# Reading a nanobody's interface with cytochrome c

The starting design is a nanobody, a single antibody domain, set against two helical stretches and a loop of cytochrome c from Echinicola. The structures here are computed rather than measured, so read every effect on binding as a prediction.

Target sequence, possibly one domain of the protein: MIKAALTTVLVFTYLGWGAISLPPQDDLKASIKRGEEVYKDFCITCHMPDGKGVEGTFPPLAGADFLLEKRKESIHAIKYGLSGKISVNGQTYNNTMTNLRLYDDEVADVMNYILNTWGNKSTKKVTEKEVKNIEEGKPTAK

Starting binder: QVQLQESGGGLVQAGGSLRLSCAASGNILSIDPMGWYRQAPGKEREFVAAISKSGRTKYADSVKGRFTISRDNAKNTVYLQMNSLKPEDTAVYYCASLNGLYWGQGTQVTVSS

Here is the predicted structure of the unmutated complex.
Amino acid sequence: MIKAALTTVLVFTYLGWGAISLPPQDDLKASIKRGEEVYKDFCITCHMPDGKGVEGTFPPLAGADFLLEKRKESIHAIKYGLSGKISVNGQTYNNTMTNLRLYDDEVADVMNYILNTWGNKSTKKVTEKEVKNIEEGKPTAK
Amino acid sequence: QVQLQESGGGLVQAGGSLRLSCAASGNILSIDPMGWYRQAPGKEREFVAAISKSGRTKYADSVKGRFTISRDNAKNTVYLQMNSLKPEDTAVYYCASLNGLYWGQGTQVTVSS
């Protein structure tokens, strides 16, 4: 009785002190968590829970050379949609990803999620400002 | 195959209200987010509103504050409540999956001045 009550008070006091003493939050970790919810709402029906897409139809995100090597183009695709031929891991895809109407913060958050899930790793956080600075328009005319 | 069926269109005076419904049936695994597009004669089809399975909503600026999208997941039905209607809201309204894969046949909304 006394030991259980003392342990309970110590646990609550310690958690209150330690948990309330807030070092700067890991903005990337928080962004990834928010990005998972964006992915579930807008992306998962095509790119699947495991990020592997559907071969020949919807490209993978897990281990995807396009995503990992073409950061600006990946942000642009989410922000504005994507059409035309692309190559992902040596396979051609020629479908349309529609404009999903995500806000710039949602684009940043979902980019951070997909860049850091399924074995993908990227320590360079995508920020809302970076997304805002990606303008519509392409290097080649369409 | 997915089938999307709109209802609730019609003729209404400016300042009035209408409620559109879109019922989804068939193999509905890929229908979310669901939403509404519209097309006036001689104009390109434009986005109006969408709602995700979890209830996250998106609105075109031209309708924000006047239109409300909602859903009943048990009925696989999405609703568009259109208030404070203006003549420029006159269009055929299409229910669609936001990923562009599935479209309804459209329902006419006409707002008279």

Residues are numbered sequentially along each chain, not by an antibody scheme. Of the binder's three binding loops, CDR2 makes most of the contacts. Its Ser52 and Ser54 hydrogen-bond to target Asp41, Arg56 forms salt bridges with target Asp41 and Glu106, and Lys58 also pairs with Glu106. In CDR1, Pro33 rests on target Phe42. Leu98 in CDR3 meets the target loop at Thr98 and Leu100, while the binder's framework residue Phe47 lies against target Arg101.

Each mutant is made from the best design so far, called the parent, and compared with it.

## Mutant 1

What happens if we change Pro33 to Val in CDR1?

Result: The predicted effect is negative, and the parent stays. Both side chains rest on target Phe42, so the contacts do not explain the difference. Proline's rigid ring may help shape the loop in this design.

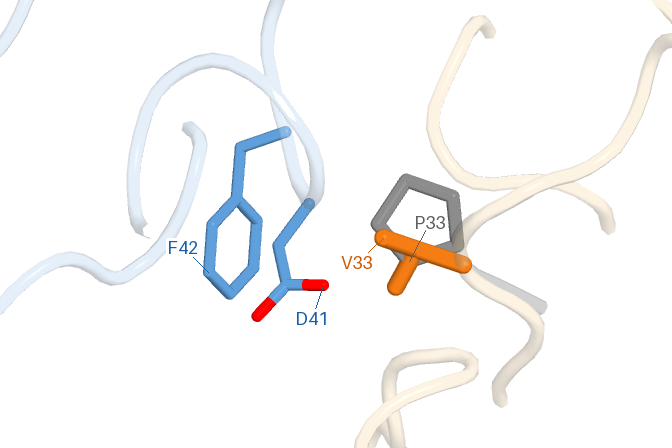
Pro33 to Val beside target Asp41 and Phe42, with the old side chain gray, the new one orange and target residues blue. Throughout, dashed lines are the polar contacts of just the one model drawn; only those that persist from model to model count as bonds in the text.

## Mutant 2

What about Ser54 to Tyr, Arg56 to His and Lys58 to Asn in CDR2, with Leu98 to Lys in CDR3?

Result: The combination is predicted to be very damaging and is dropped. The mutant cannot be placed reliably on the target, so its contacts are unknown. Histidine and asparagine are shorter than the residues they replace and normally uncharged, which could forfeit the salt bridges to target Asp41 and Glu106, but no change is isolated.

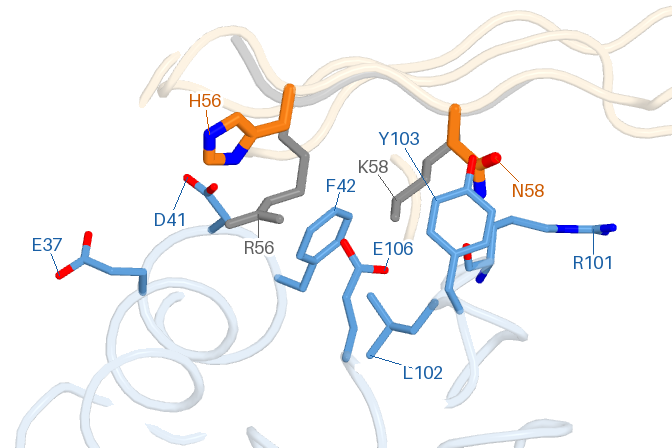
Lys58 to Asn and Arg56 to His, overlaid on the parent's pose near target Asp41, Phe42 and Glu106.

## Mutant 3

How does the binder respond to Leu29 to Phe, Asp32 to Glu and Pro33 to Val in CDR1, plus Thr57 to Pro in CDR2?

Result: Predicted affinity decreases, so we keep the parent. Positions 29 and 32 lose their faint contact with target Thr45, Val33 still meets target Phe42, and position 57 still grazes target Tyr103. Val33 is unfavorable alone and may contribute here too.

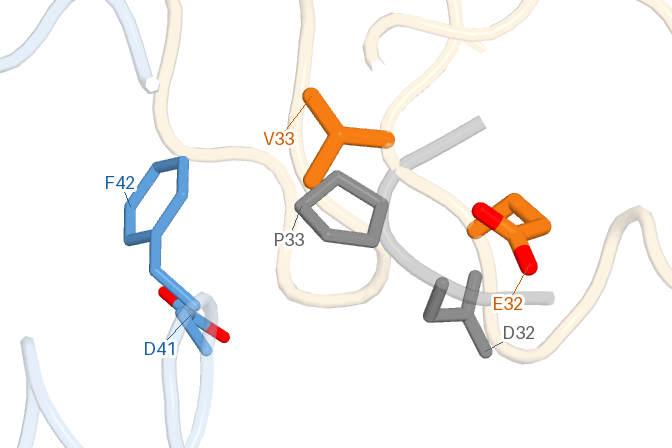
Pro33 to Val and Asp32 to Glu, with target Asp41 and Phe42.

## Mutant 4

Suppose we combine Leu29 to Ile, Asp32 to Ser, Lys58 to Arg and Leu98 to Phe. What would you expect?

Result: The predicted effect is strongly negative, and the set is discarded. Arg58 keeps the salt bridge to target Glu106, but positions 29 and 32 no longer brush target Thr45. Phe98 loses both of leucine's contacts, the backbone hydrogen bond to target Thr98 and the packing against target Leu100. The larger ring may fit poorly there.

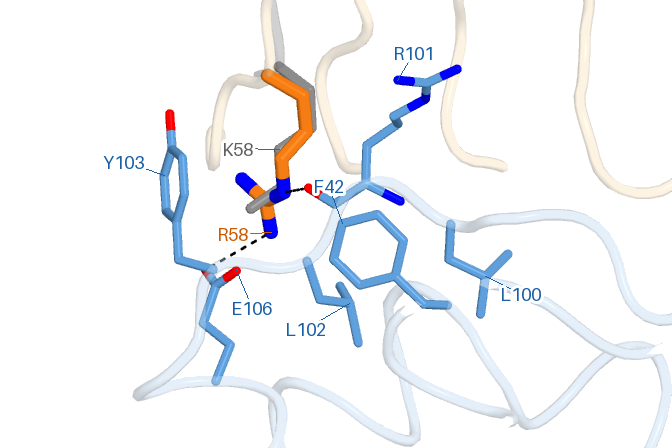
Lys58 to Arg, one change in this set, among target Phe42, Arg101, Tyr103 and Glu106.

## Mutant 5

What does Lys58 to Arg do alone?

Result: It is predicted to be tolerated, with no clear gain, and Lys58 stays. Both residues lie along target Phe42, Arg101 and Tyr103 and pair with Glu106. Arginine adds a hydrogen bond to the backbone of target Arg101 but gives up contact with target Leu102. This suggests that the trouble in mutant 4 involves its other changes.

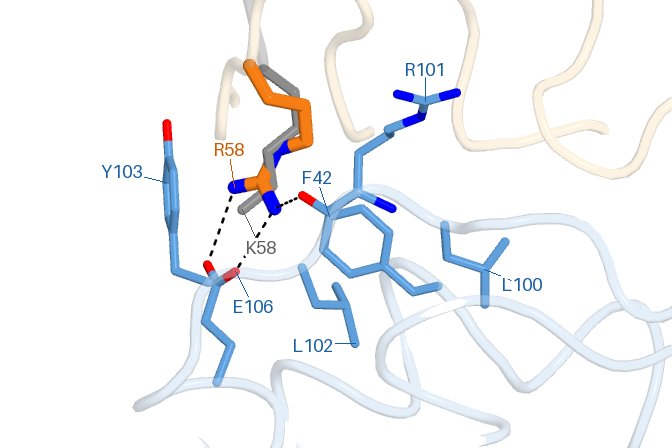
Lys58 to Arg, with target Phe42, Arg101, Leu102, Tyr103 and Glu106.

## Mutant 6

Turning to CDR3, what follows from Asn99 to Lys?

Result: Predicted affinity is essentially unchanged, and so the parent remains. Asparagine only grazes target Thr98, whereas the longer lysine hydrogen-bonds to target Thr45 and touches Cys46. Binder Ser54 also gains a backbone hydrogen bond to target Asp41. Extra contacts need not add up to a benefit.

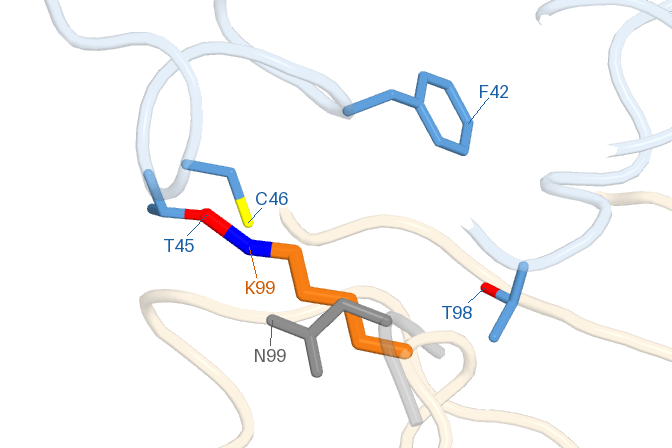
Asn99 to Lys near target Phe42, Thr45, Cys46 and Thr98.

## Mutant 7

How does an aromatic ring fare if we change Lys58 to Tyr?

Result: The change is predicted to be very harmful and is not kept. Tyrosine still touches target Phe42 and Tyr103, but it loses Arg101 and Leu102, and the salt bridge to Glu106 becomes a hydrogen bond. Elsewhere, binder Arg56 comes off target Phe42, and binder Leu98 off target Leu100. The site appears to prefer a flexible chain with a positive tip.

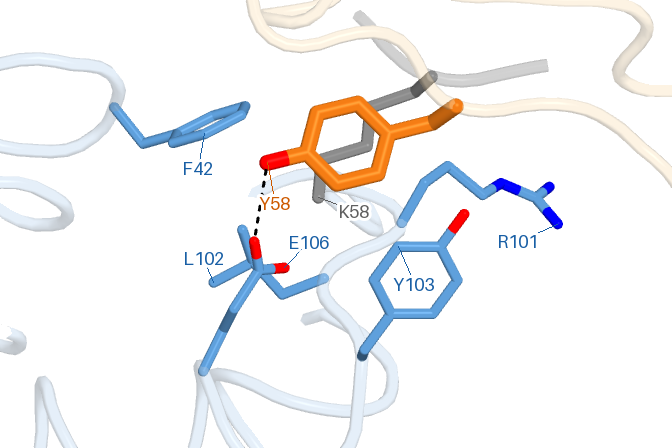
Lys58 to Tyr among target Phe42, Arg101, Leu102, Tyr103 and Glu106.

## Mutant 8

What if Met34 to Leu in CDR1 joins Thr57 to Ala, Lys58 to Arg and Tyr59 to Phe in CDR2?

Result: Predicted affinity increases, and this mutant becomes the parent. Arg58 again bonds to the backbone of target Arg101. Position 57 only brushes target Tyr103 before and after, while positions 34 and 59 make no lasting contact with the target. Since Arg58 alone is neutral, the contacts leave the gain unexplained; the other changes may influence how the loops sit.

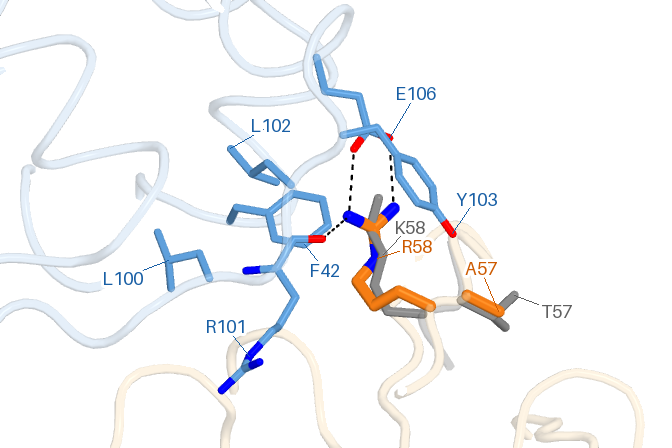
Lys58 to Arg and Thr57 to Ala, with target Phe42, Arg101, Tyr103 and Glu106.

## Mutant 9

Consider Asp32 to His, Pro33 to Phe, Ser52 to His and Asn99 to Thr. What comes of changing all three loops?

Result: Predicted affinity decreases sharply, and the parent stands. In that parent, positions 32, 33 and 52 gather around target Asp41, and binder Asn99 hydrogen-bonds to target Thr45. The mutant has no trustworthy placement to compare. Crowding by three new rings is a plausible cause, though unproven.

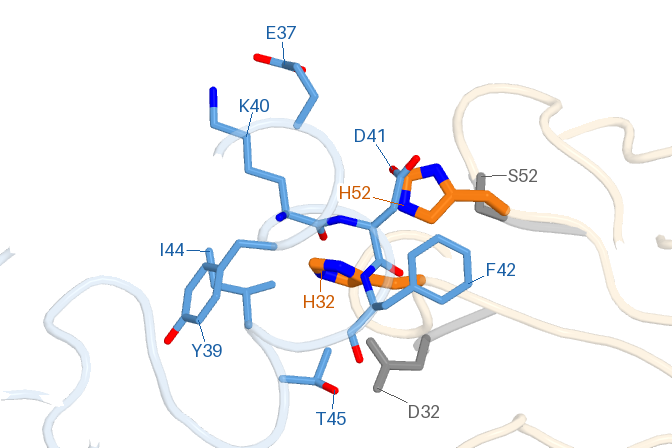
Asp32 to His and Ser52 to His, overlaid on the parent's pose near target Asp41, Phe42 and Thr45.

## Mutant 10

Where do Leu29 to Ser, Pro33 to Val, Lys53 to Tyr and Asn99 to Lys take us?

Result: Together they are predicted to be advantageous, and all four are carried forward. Ser29 touches target Thr45, where leucine had no stable contact. Lys99 keeps asparagine's hydrogen bond to Thr45, adds one to the backbone of target Phe42, and lies against target Phe42 and Leu100. Binder Phe59 also gains a backbone hydrogen bond to target Tyr103.

Meanwhile, Val33 keeps target Phe42 but leaves Asp41, and position 53 in CDR2 loses its glancing contacts. Val33 alone is unfavorable in the starting design and Lys99 alone is neutral, so we cannot credit any single change.

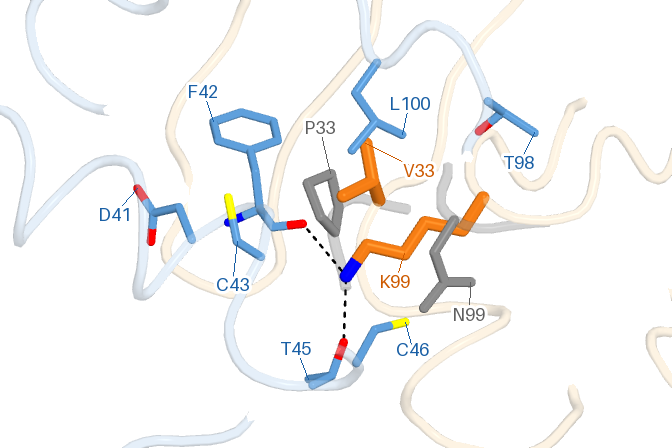
Asn99 to Lys and Pro33 to Val, with target Asp41, Phe42, Thr45 and Leu100.

## Mutant 11

What is the effect of enlarging a CDR2 ring, Phe59 to Trp?

Result: The change is predicted to be harmless but no improvement, so Phe59 stays. Either residue makes a backbone hydrogen bond to target Tyr103, and the larger ring finds no new contact, which may be why it matters so little.

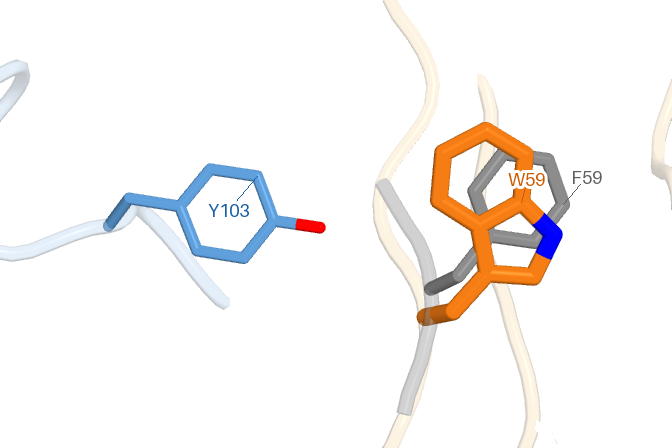
Phe59 to Trp beside target Tyr103.

## Mutant 12

And if we remove a hydroxyl group, changing Ser52 to Ala?

Result: The predicted effect is positive, and Ala52 enters the parent. Both residues sit against target Asp41 and Phe42. By this stage serine no longer makes its original hydrogen bond to Asp41, so alanine may offer the same packing without the cost of burying a polar group.

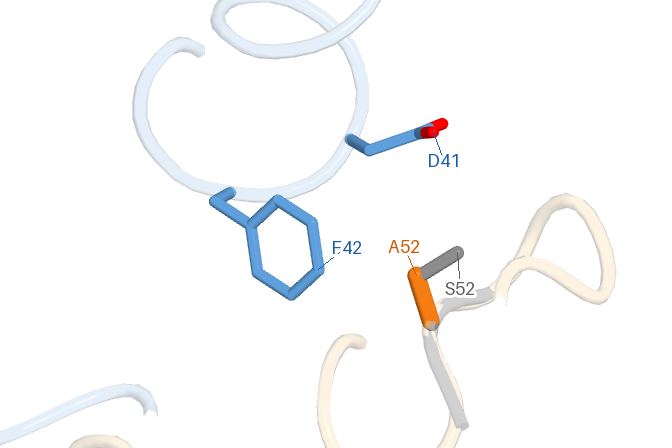
Ser52 to Ala against target Asp41 and Phe42.

## Mutant 13

What happens when we restore starting residues with Tyr53 to Lys, Arg58 to Lys, Phe59 to Tyr and Lys99 to Asn?

Result: This is predicted to be highly damaging, and the parent is retained. Position 58 loses its hydrogen bond to the backbone of target Arg101, and position 59 its bond to target Tyr103. Binder Asn99 merely skims the surface, without lysine's bonds to target Phe42, Thr45 and Thr98. Position 53 stays out of contact. Binder Leu98 gains a contact with target Phe42, evidently too little to compensate.

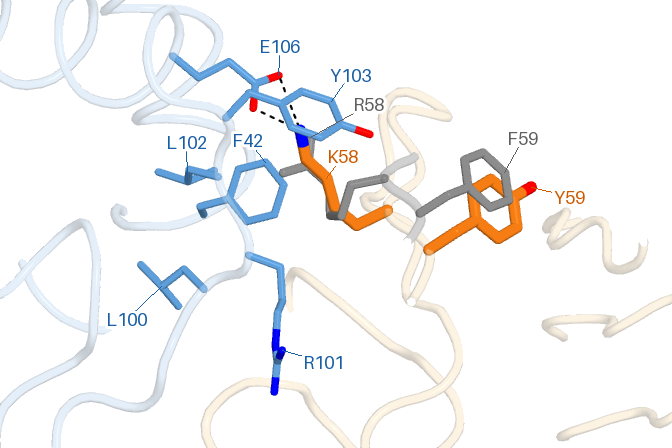
Arg58 to Lys and Phe59 to Tyr, with target Phe42, Arg101, Tyr103 and Glu106.

## Mutant 14

How does Arg58 to Lys fare by itself?

Result: Predicted affinity decreases greatly, so Arg58 stays. Lysine keeps the salt bridge to target Glu106 but loses the bond to the backbone of target Arg101. CDR3 is affected too: Lys99 loses its backbone hydrogen bonds with target Phe42 and Thr98, and binder Leu101 leaves target Thr98. The two residues are interchangeable in mutant 5, so arginine's value seems to depend on its surroundings. Here it may hold the binder at an angle that lets CDR3 engage.

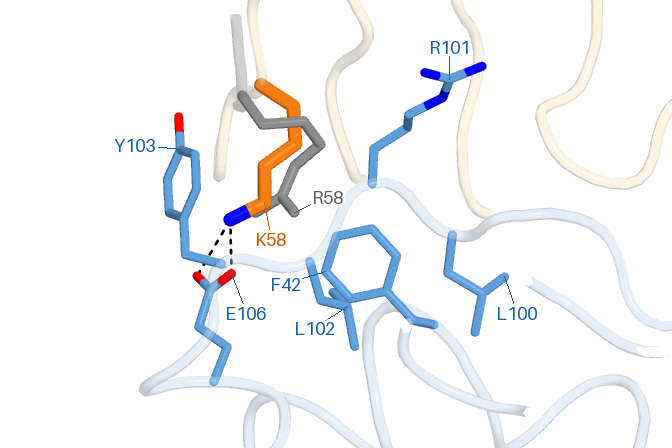
Arg58 to Lys among target Phe42, Arg101, Leu102, Tyr103 and Glu106.

## Mutant 15

What do you expect from Val33 to Ile, Arg58 to Trp, Leu98 to Val and Lys99 to Asn?

Result: The predicted effect is large and negative, and none is kept. No dependable arrangement of the complex emerges. The replaced residues all contact target Phe42 or the target loop, and tryptophan cannot form arginine's salt bridge to target Glu106. That echoes the tyrosine in mutant 7, although the blame cannot be divided.

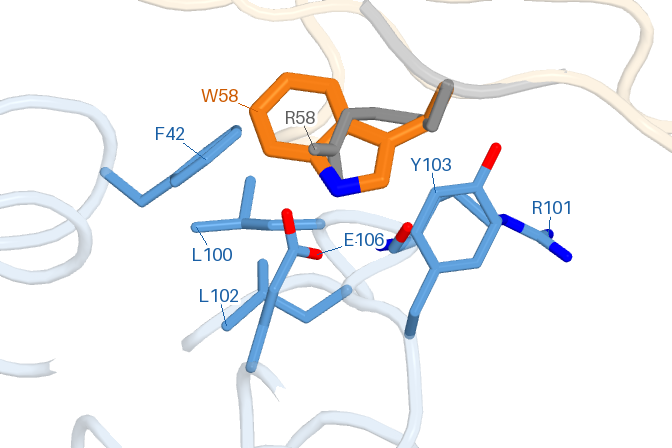
Arg58 to Trp, overlaid on the parent's pose near target Phe42, Arg101, Tyr103 and Glu106.

## Mutant 16

What comes of Ala52 to Ser, Arg58 to Lys, Phe59 to Tyr and Lys99 to Asn?

Result: The set is predicted to be very harmful, leaving the parent in place. Ser52 packs as alanine does, but the hydrogen bonds from positions 58 and 59 to target Arg101 and Tyr103 disappear, and binder Asn99 only grazes target Thr98. Lys58 alone causes a large predicted loss, so we learn little about the other three changes.

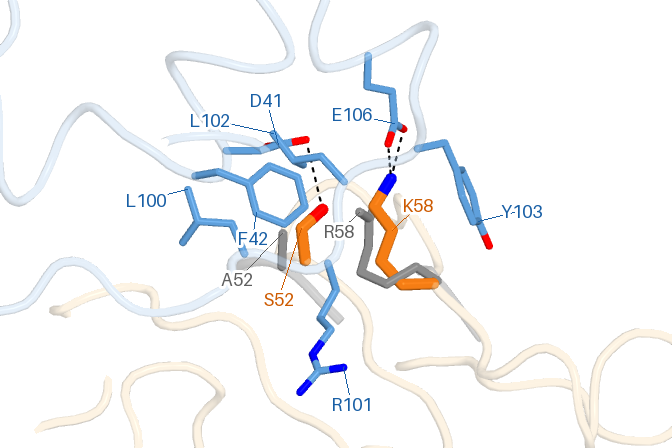
Arg58 to Lys and Ala52 to Ser, with target Asp41, Phe42, Arg101 and Glu106.

## What this target wants from a binder

The best design is mutant 12, predicted to bind far better than the start. It carries Leu29 to Ser, Pro33 to Val, Met34 to Leu, Ser52 to Ala, Lys53 to Tyr, Thr57 to Ala, Lys58 to Arg, Tyr59 to Phe and Asn99 to Lys, and its interface is modeled with confidence.

Final binder: QVQLQESGGGLVQAGGSLRLSCAASGNISSIDVLGWYRQAPGKEREFVAAIAYSGRARFADSVKGRFTISRDNAKNTVYLQMNSLKPEDTAVYYCASLKGLYWGQGTQVTVSS

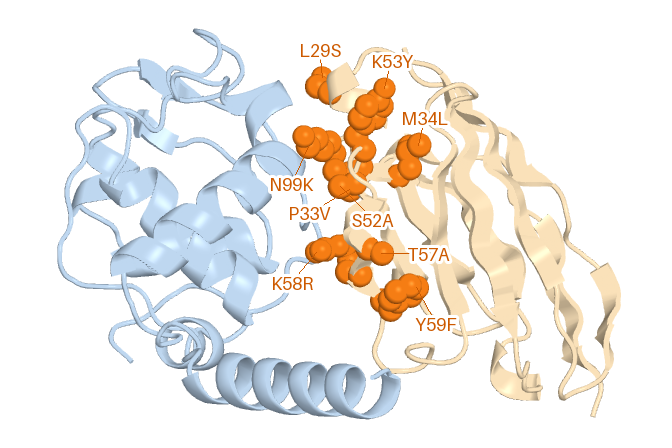
The final complex, with the target pale blue, the binder pale orange and side chains that differ from the start as orange spheres.

The predictions favor a binder that surrounds target Phe42 and meets the nearby Asp41 and Glu106 with positive charge. Binder Arg56 and Arg58 do both, packing against the ring while forming salt bridges. Arg58 also bonds to the target loop's backbone, and in the final design lysine is a poor substitute.

Around that core, the predictions favor small, nonpolar alanine at binder position 52, with Ser54 bonding to target Asp41 and a compact residue at 33. In CDR3, Leu98 holds the target loop, while long, flexible Lys99 spans from that loop to target Phe42 and Thr45, though its benefit appears only alongside other changes. Position 59 accepts phenylalanine or tryptophan.

The predictions argue against an uncharged aromatic residue at 58. On the weaker evidence of combined changes, they also discourage bulky rings at 32, 33 and 52, and replacing Arg56 or Leu98. Because a change that is neutral in one parent can matter greatly in another, each preference is worth rechecking as the interface develops.